# Side-chain replacements in a nanobody modelled against toxin Y4kP

A helical tyrosine stood out at the site studied on toxin Y4kP from Terasakiella, surrounded by hydrophobic side chains and lying a turn away from a glutamate. All structures and binding effects described here were predicted by computation, and none was measured in a laboratory.

Target sequence: MQIIWLSSAQNDLRLIRDYIFTENPQAAKKVALRLLDKTKMLADMPEMGRSGRVNGTKELVFQDIPFIVVYQLTTEHIEVLRILHTSQKWPDEF

Starting nanobody (VHH) sequence: QVQLVESGGGLVQVGGSLRLSCVVSGSTFAMYPVGWYRQAPGKRREMVADIMMFNRTDYAGSVKGRFTISRDNAKKTSYLQMNNVKPEDTGVYYCRLRSDNSYWGQGTQVTVSS

The two are predicted to dock like this:
């Protein structure tokens, strides 16, 4: 199943990487790769995420980094909507 | 291992200013919230200020407008700028990193004198 990254999610990833980069470029790379690698698993396992807090979405949770990948399934592909920090307030809609 | 070291505490006169520092080692710092807490004798430890990723901040009502929390990711350091201090600001100030666990420093004493 094809994975499509919306511009909002691409922007979230860039902001996360850039913010961590000022502390440690290797840590920024590691976090970005961790997010990308788990998201790639959705191609084979589109239902692996939990039901999202926003209706119609699913969430990839991580045990080792404080981020959640918010996605939704269509009949033809997977749309990655956002990457949110676990301590931030969820919006009502995406 | 994660360590937090506070510094900058001491005596300050009412209406004065003081800057506290918290240096963090042994963990990725930037992606986790950092908080400052305080405890006066006979009282429970209370939140003073919190700073999250992307520098979003939150303050206790009693310090809002007088204290400013900040962070420098390159130095793995959080600062608490305390302005216009009052006697009720007296206490031990602790920094906290909220990662996989809560990690605390040993604290730094702030005493406000008239």
């Amino acid at each position: 199943m094809q994975i499509i990254w919306l511009s909002s999610a691409q922007n979230d990833l860039r902001l996360i990487r850039d913010y961590i980069f000022t502390e440690n470029p290797q840590a920024a790379k590691k976090v970005a790769l961790r997010l990308l690698d788990k998201t790639k698993m959705l191609a084979d396992m589109p239902e692996m995420g939990r039901s999202g807090r926003v209706n119609g979405t699913k969430e990839l949770v991580f045990q080792d980094i404080p981020f959640i990948v918010v996605y939704q399934l269509t009949t033809e592909h997977i749309e990655v909507l956002r990457i949110l920090h676990t301590s931030q307030k969820w919006p009502d809609e995406f | 291992q994660v360590q937090l070291v506070e510094s900058g505490g001491g005596l300050v006169q009412v209406g004065g200013s003081l800057r506290l520092s918290c240096v963090v080692s042994g963990s990725t710092f930037a992606m986790y919230p950092v908080g400052w807490y305080r405890q006066a004798p006979g009282k429970r430890r209370e939140m003073v200020a919190d700073i999250m990723m992307f520098n979003r901040t939150d303050y206790a009502g009693s310090v809002k407008g007088r204290f400013t929390i900040s962070r420098d990711n390159a130095k793995k350091t959080s600062y608490l700028q305390m302005n216009n201090v009052k006697p009720e600001d007296t206490g031990v100030y602790y920094c906290r990193l909220r990662s996989d666990n809560s990690y605390w420093g040993q604290g730094t004493q702030v005493t406000v004198s008239s």

Numbering ran sequentially along each chain, without an antibody scheme. The site comprised a helical face (including L15, I16, Y19, I20, T22, E23, A27 and V31), strand residues F67 and H85, and loop residues such as P66, S87 and Q88. The binder met it mainly through its CDR1 and CDR2 loops. Each mutant was made from and compared with the running best, initially the starting design.

## 1. F29N/R56Q

Binder F29, in CDR1, hydrogen-bonded through its backbone to target E23, while R56, in CDR2, rested against target Q88. Replacing both was expected to hurt binding severely. No reliable pose emerged, and the effects of the two replacements could not be separated.

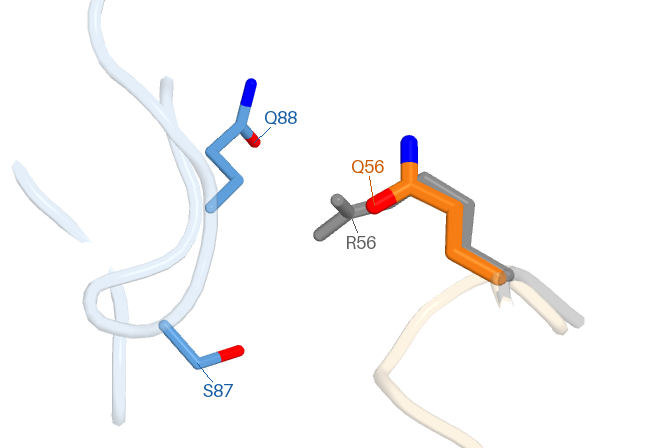
R56Q near target S87 and Q88, laid onto the earlier pose, with the old side chain gray, the new one orange and target residues blue. In every panel, a dashed line is a polar contact in that particular model; the text follows the consensus of the predictions, so the two can differ.

## 2. N55Y

Binder N55, in CDR2, formed a hydrogen bond with target Y19. A tyrosine here was expected to hurt. The new ring lay against Y19 without that bond, and binder framework residue N73 lost its contact with Y19, although the binder A30 backbone gained a bond to it. A short polar side chain probably suited this spot better.

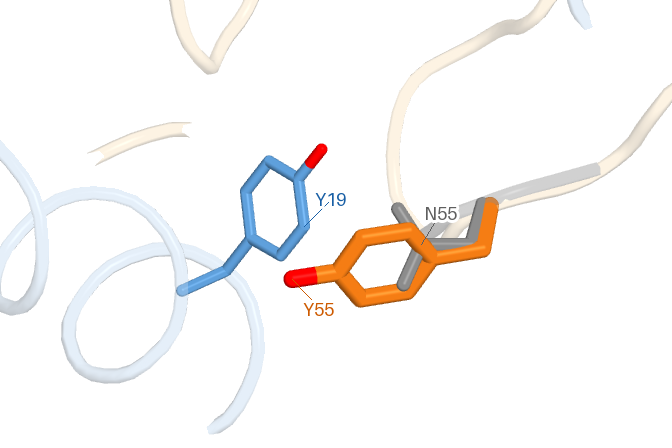
N55Y beside target Y19.

## 3. T28I/M31L/N55G

In CDR1, binder T28 grazed target E23 and A27, and M31 lay against target I20, V31, P66 and F67, its backbone bonded to H85. N55 supplied its bond to target Y19. The mutant was expected to hurt binding. I28 settled against target A27, but the shorter L31 no longer reached target V31, and G55 only brushed Y19. Binder M53 also lost target I16. A new backbone bond from binder F54 to Y19 apparently did not offset these losses.

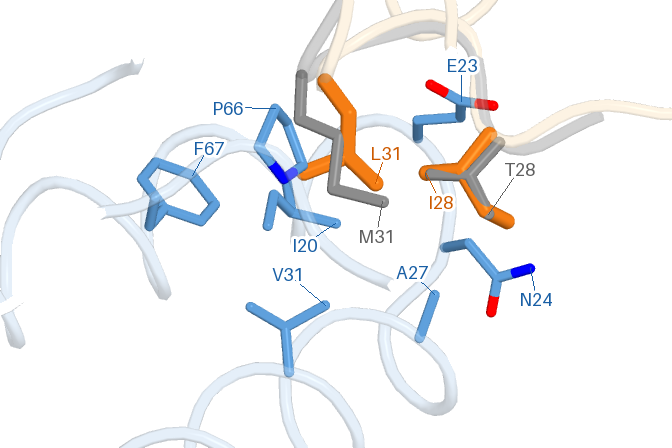
M31L and T28I with target I20, E23, N24, A27, V31, P66 and F67.

## 4. M52L/D100G

Binder M52, in CDR2, made marginal contact with target Y19 and S87, and D100, in CDR3, had no steady partner. Expected binding was essentially unchanged, so the pair was not kept. L52 sat against S87 to no evident benefit, and G100 remained unengaged.

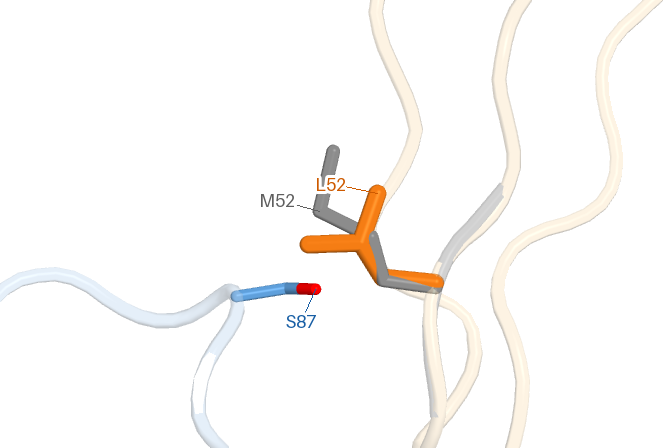
M52L beside target S87.

## 5. M52Y/D100K

The same lightly engaged M52 and unengaged D100 became tyrosine and lysine. This combination was expected to help and became the running best. Y52 rested on target S87, and K100 just reached target Q63. Since leucine had also contacted S87, that contact alone did not explain the gain. The broader ring or the charge reversal may have contributed.

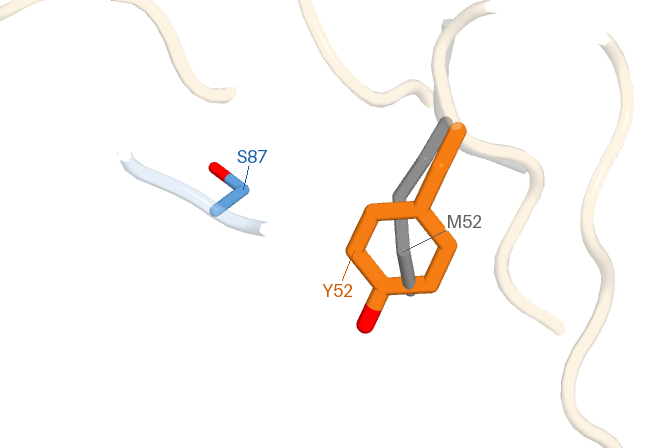
M52Y beside target S87.

## 6. A30H

Binder A30, in CDR1, nestled against target Y19, I20 and E23, with a backbone hydrogen bond to E23. Histidine was expected to hurt badly. The complex could no longer be modelled with confidence, suggesting that a ring did not fit where a methyl group had sat so close to the helix.

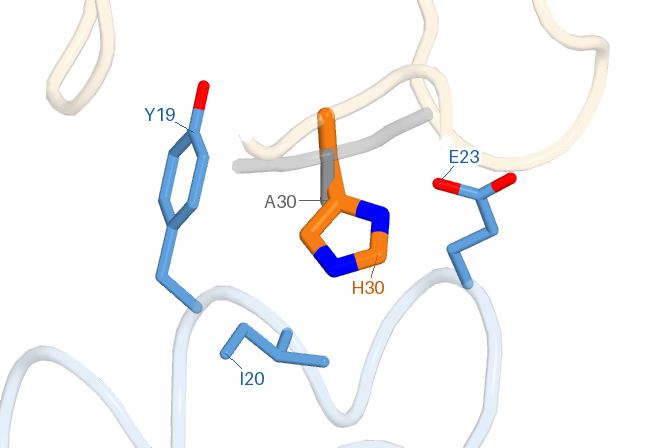
A30H with target Y19, I20 and E23.

## 7. N55D/D58E/S99A

Binder N55 bonded to target Y19, whereas D58 in CDR2 and S99 in CDR3 made no lasting target contact. Together the replacements were expected to help, and all were carried forward. D55 kept the hydrogen bond and also pressed against Y19, while E58 and A99 stayed unengaged. A carboxylate is a good acceptor for a tyrosine hydroxyl, making D55 a plausible but unproven source of the gain.

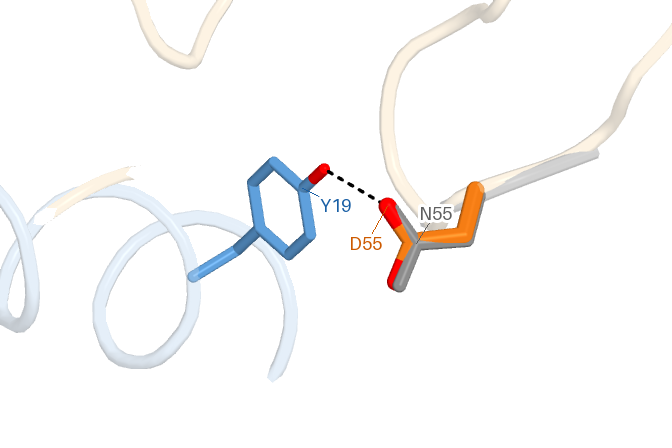
N55D beside target Y19.

## 8. R56K

In the running best, binder R56 hydrogen-bonded to the backbone of target S87. Lysine was expected neither to help nor to hurt appreciably, and arginine was retained. K56 had no steady partner, while binder P33 came to rest on target H85. The S87 bond therefore seemed dispensable.

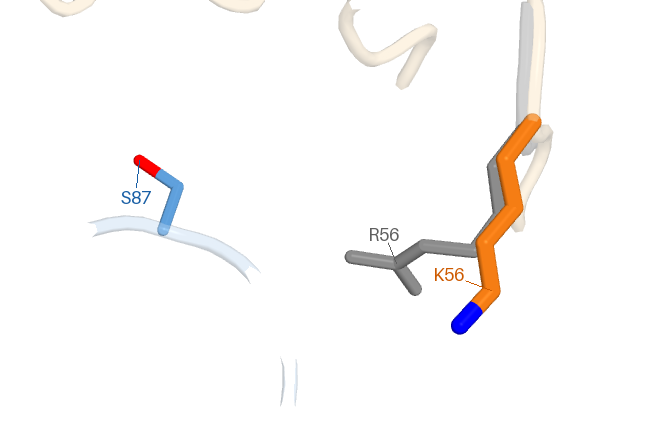
R56K beside target S87.

## 9. P33S/F54G

Binder P33, in CDR1, lightly touched target H85 and S87, and F54, in CDR2, covered target L15, I16 and Y19. The double replacement was expected to hurt greatly. S33 made no steady contact, and G54 offered only a backbone bond to Y19. Binder N73 gained a bond to Y19 but lost contact with target E23. Uncovering the hydrophobic patch was a likely cost, though removing proline may also have loosened CDR1.

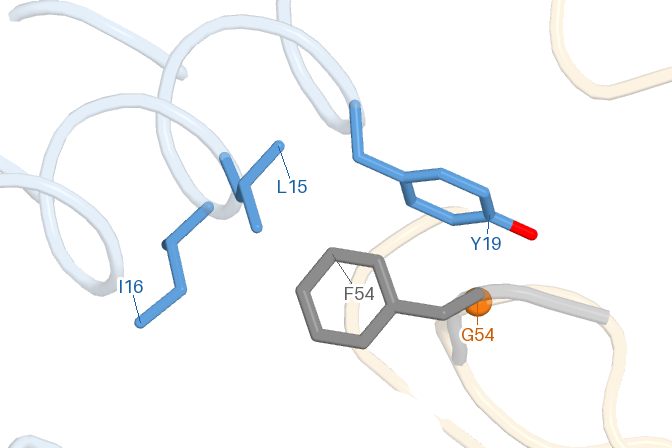
F54G with target L15, I16 and Y19.

## 10. F54I

Binder F54, spanning target L15, I16 and Y19, was next replaced alone. Isoleucine was expected to hurt. It kept L15 and Y19 but missed I16, while binder P33 gained contact with target H85. Hydrophobicity alone seemed insufficient without the reach and flat face of the phenyl ring.

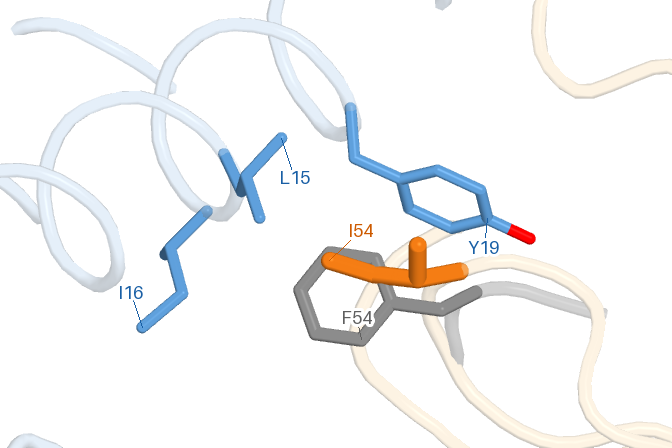
F54I with target L15, I16 and Y19.

## 11. Y32R/M53L

Binder Y32, in CDR1, leaned on target P66, and M53, in CDR2, reached target I16, Y19, I20, F67 and H85. Changing both was expected to hurt substantially. R32 found no stable partner, L53 lost I16 and I20, and binder A30 also parted from I20. Both the loss of ring-on-proline packing and leucine's shorter, branched shape could have been responsible.

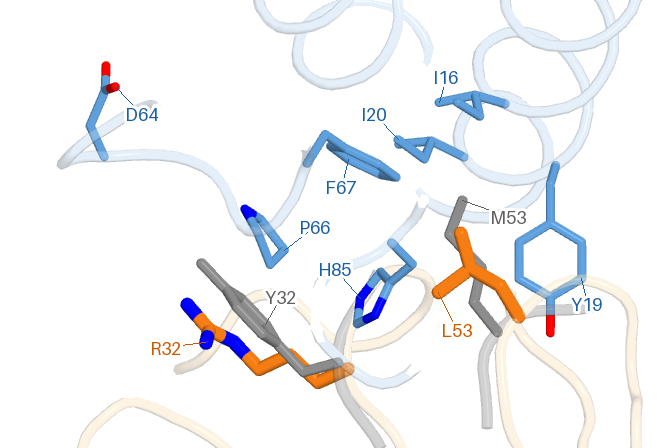
M53L and Y32R with target I16, Y19, I20, D64, P66, F67 and H85.

## 12. T28R

Binder T28 only skimmed target I20, E23 and A27. Arginine was expected to help greatly, and this mutant became the running best. R28 lay along A27 and formed a salt bridge with E23, displacing binder framework residue K76 as its partner. Binder N73 gained hydrogen bonds to target Y19 and T22, and binder P33 met target H85, although A30 lost target I20. The long, charged side chain probably improved how the binder sat along the helix.

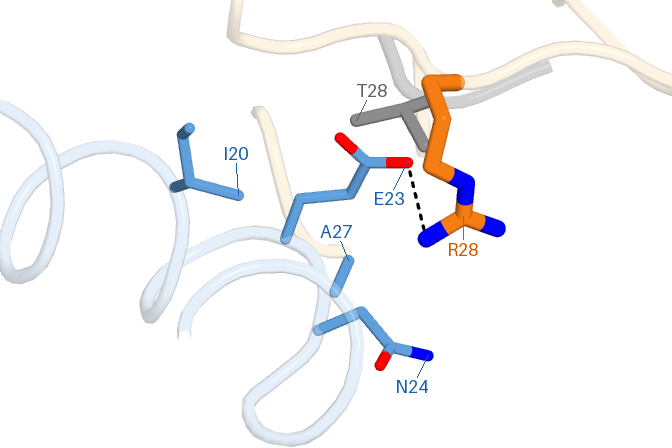
T28R with target I20, E23, N24 and A27.

## 13. S27L/R28K/K100R

Binder S27, in CDR1, grazed target E23, R28 bridged to E23 and lay on target A27, and K100 brushed target Q63. The mutant was expected to hurt markedly. K28 kept A27 but lost the salt bridge, which reverted to binder K76, and binder N73 and A74 lost their bonds to target T22. L27 still only grazed E23, and R100 was unengaged. Lysine thus seemed a poor substitute for arginine, though it was not tested alone.

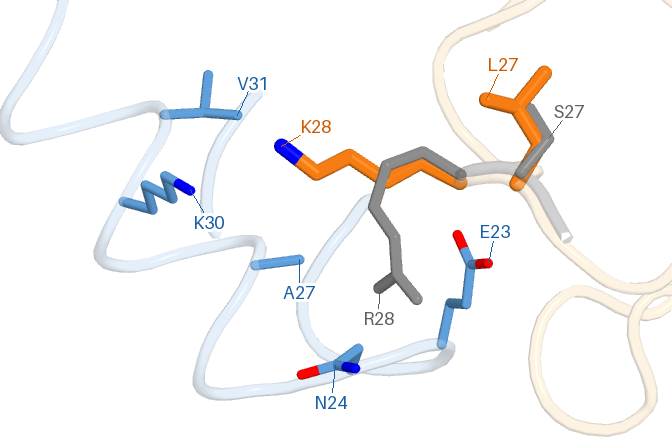
R28K and S27L with target E23, N24, A27, K30 and V31.

## 14. F29K/F54R

Binder F29 bonded through its backbone to target E23, and F54 covered target L15, I16 and Y19. Exchanging both rings for positive charges was expected to hurt severely. No dependable pose was obtained. A charge would suit the hydrophobic patch poorly, but either replacement could have been at fault.

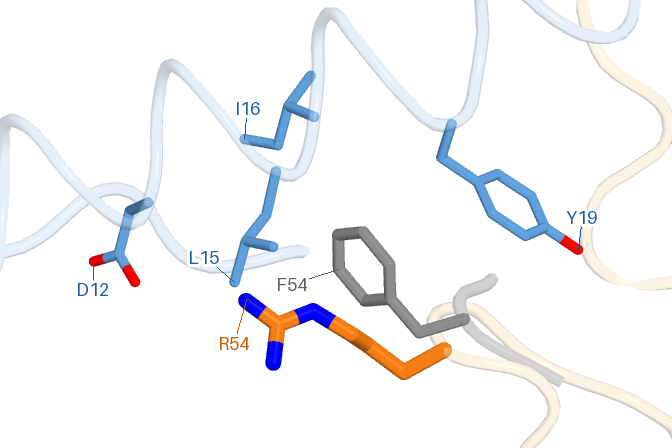
F54R near target D12, L15, I16 and Y19, laid onto the earlier pose.

## 15. F29S

Binder F29, whose only target contact was its backbone bond to E23, was replaced alone. A large penalty followed: serine was expected to hurt considerably. S29 kept that bond and added another to E23, and binder K76 regained contact there. However, binder R28 lost its salt bridge, P33 left target H85, and N73 lost its bond to target T22. The phenyl ring probably supported CDR1 from within the binder, consistent with the earlier mutants at this position.

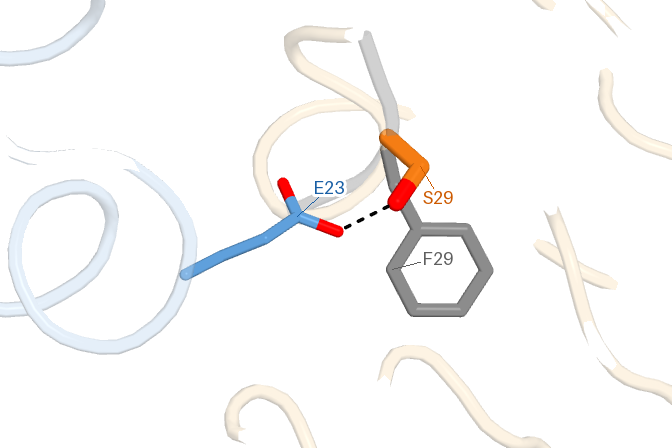
F29S beside target E23.

## 16. A30V/F54L

Binder A30 sat against target Y19 and E23, its backbone bonded to E23, and F54 spanned target L15, I16 and Y19. The pair was expected to hurt heavily. V30 added contact with target I20, but L54 missed I16, as isoleucine had. Binder R28 and F29 lost their bonds to E23, and binder M31 left target F67. The extra bulk of valine may have shifted CDR1.

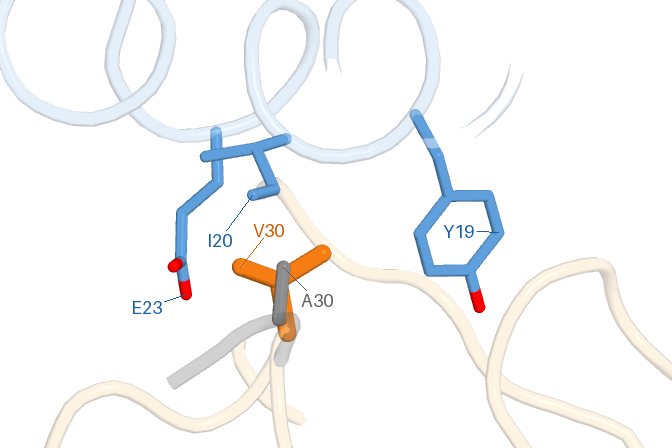
A30V with target Y19, I20 and E23.

## 17. A30V/P33A

Binder A30, against target Y19 and E23, was changed along with P33, which now rested on target H85. This mutant was also expected to hurt greatly. V30 reached target I20 but lost the backbone bond to E23, and A33 made no steady contact. Binder N73 stopped packing against Y19 and E23, and A74 lost its bond to target T22, despite regained contacts from binder R56 and K76. Crowding at position 30 and a looser loop were both plausible causes.

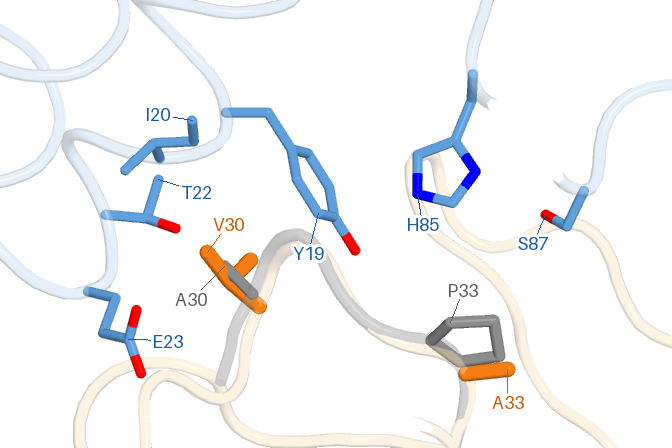
A30V and P33A with target Y19, I20, T22, E23, H85 and S87.

## 18. M53W/F54Y

Binder M53 lay among target I16, Y19, I20, F67 and H85, beside F54 on target L15, I16 and Y19. Enlarging both was expected to hurt. W53 kept methionine's partners and added target Q88, and binder R56 bonded to the target S87 backbone, but Y54 retained only Y19. The hydroxyl or the bulky neighbour may have pushed this ring off L15 and I16.

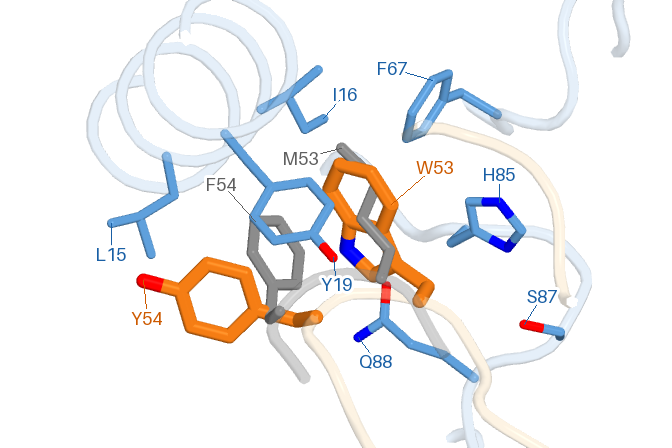
M53W and F54Y with target L15, I16, Y19, F67, H85, S87 and Q88.

## 19. A30I/M53T

Binder A30 abutted target Y19 and E23, and M53 extended from target I16, Y19 and I20 to F67 and H85. Replacing them was expected to hurt severely. The mutant could not be placed confidently. Isoleucine may have crowded the helix while threonine left hydrophobic space unfilled.

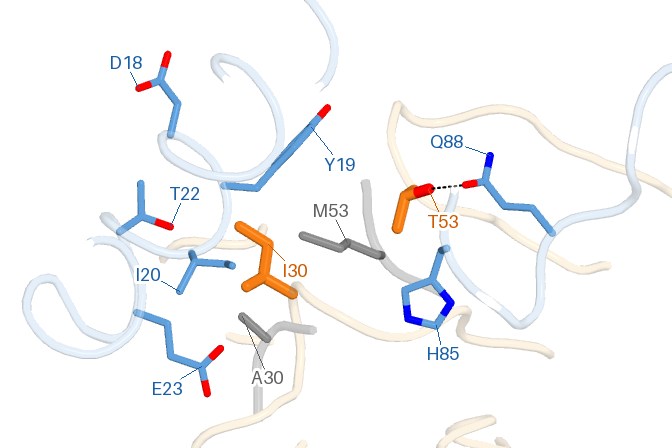
M53T and A30I with target D18, Y19, I20, T22, E23, H85 and Q88.

## The final design and what the target favors

The best design was mutant 12, carrying T28R/M52Y/N55D/D58E/S99A/D100K. Its interface was modelled with confidence, and it was expected to bind far better than the starting design.

Final sequence: QVQLVESGGGLVQVGGSLRLSCVVSGSRFAMYPVGWYRQAPGKRREMVADIYMFDRTEYAGSVKGRFTISRDNAKKTSYLQMNNVKPEDTGVYYCRLRAKNSYWGQGTQVTVSS

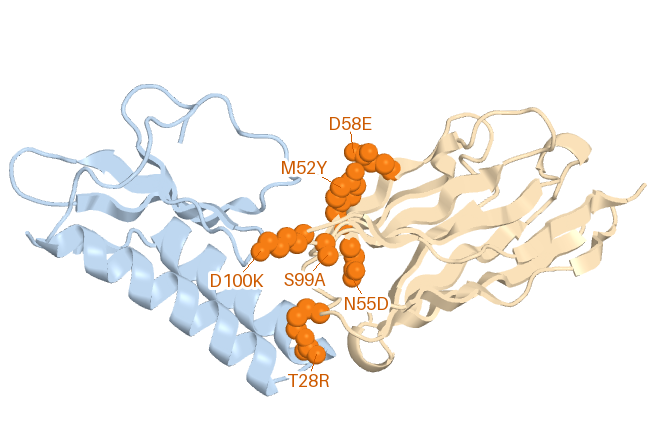
The final complex, with the target pale blue, the binder pale orange and side chains that differ from the start as orange spheres.

The predictions favored close hydrophobic coverage around target Y19. Binder F54 covered L15, I16 and Y19, and the long, flexible side chains of binder M53 and M31 extended that coverage across target I20, V31, P66, F67 and H85. Binder Y32 on target P66 and P33 on target H85 completed the surface. Of these binder positions, only 54 was tested alone.

Along the helix, the predictions favored arginine at binder position 28 to pair with target E23, phenylalanine at 29, probably to support the loop, and a small alanine at 30. A short hydrogen-bonding residue at 55 suited target Y19, with aspartate in the best combination, and framework N73 and A74 bonded to target T22. Y52 and K100 helped as a pair, while position 56 tolerated lysine.

The changes to avoid, on these predictions, were added bulk at binder position 30, loss of the phenyl ring at 29 or 54, and a large ring at 55. Less certainly, they included lysine at 28 and shorter side chains at 31 or 53. An extra contact was seldom worthwhile when it came at the cost of the hydrophobic coverage or the bonds around target E23.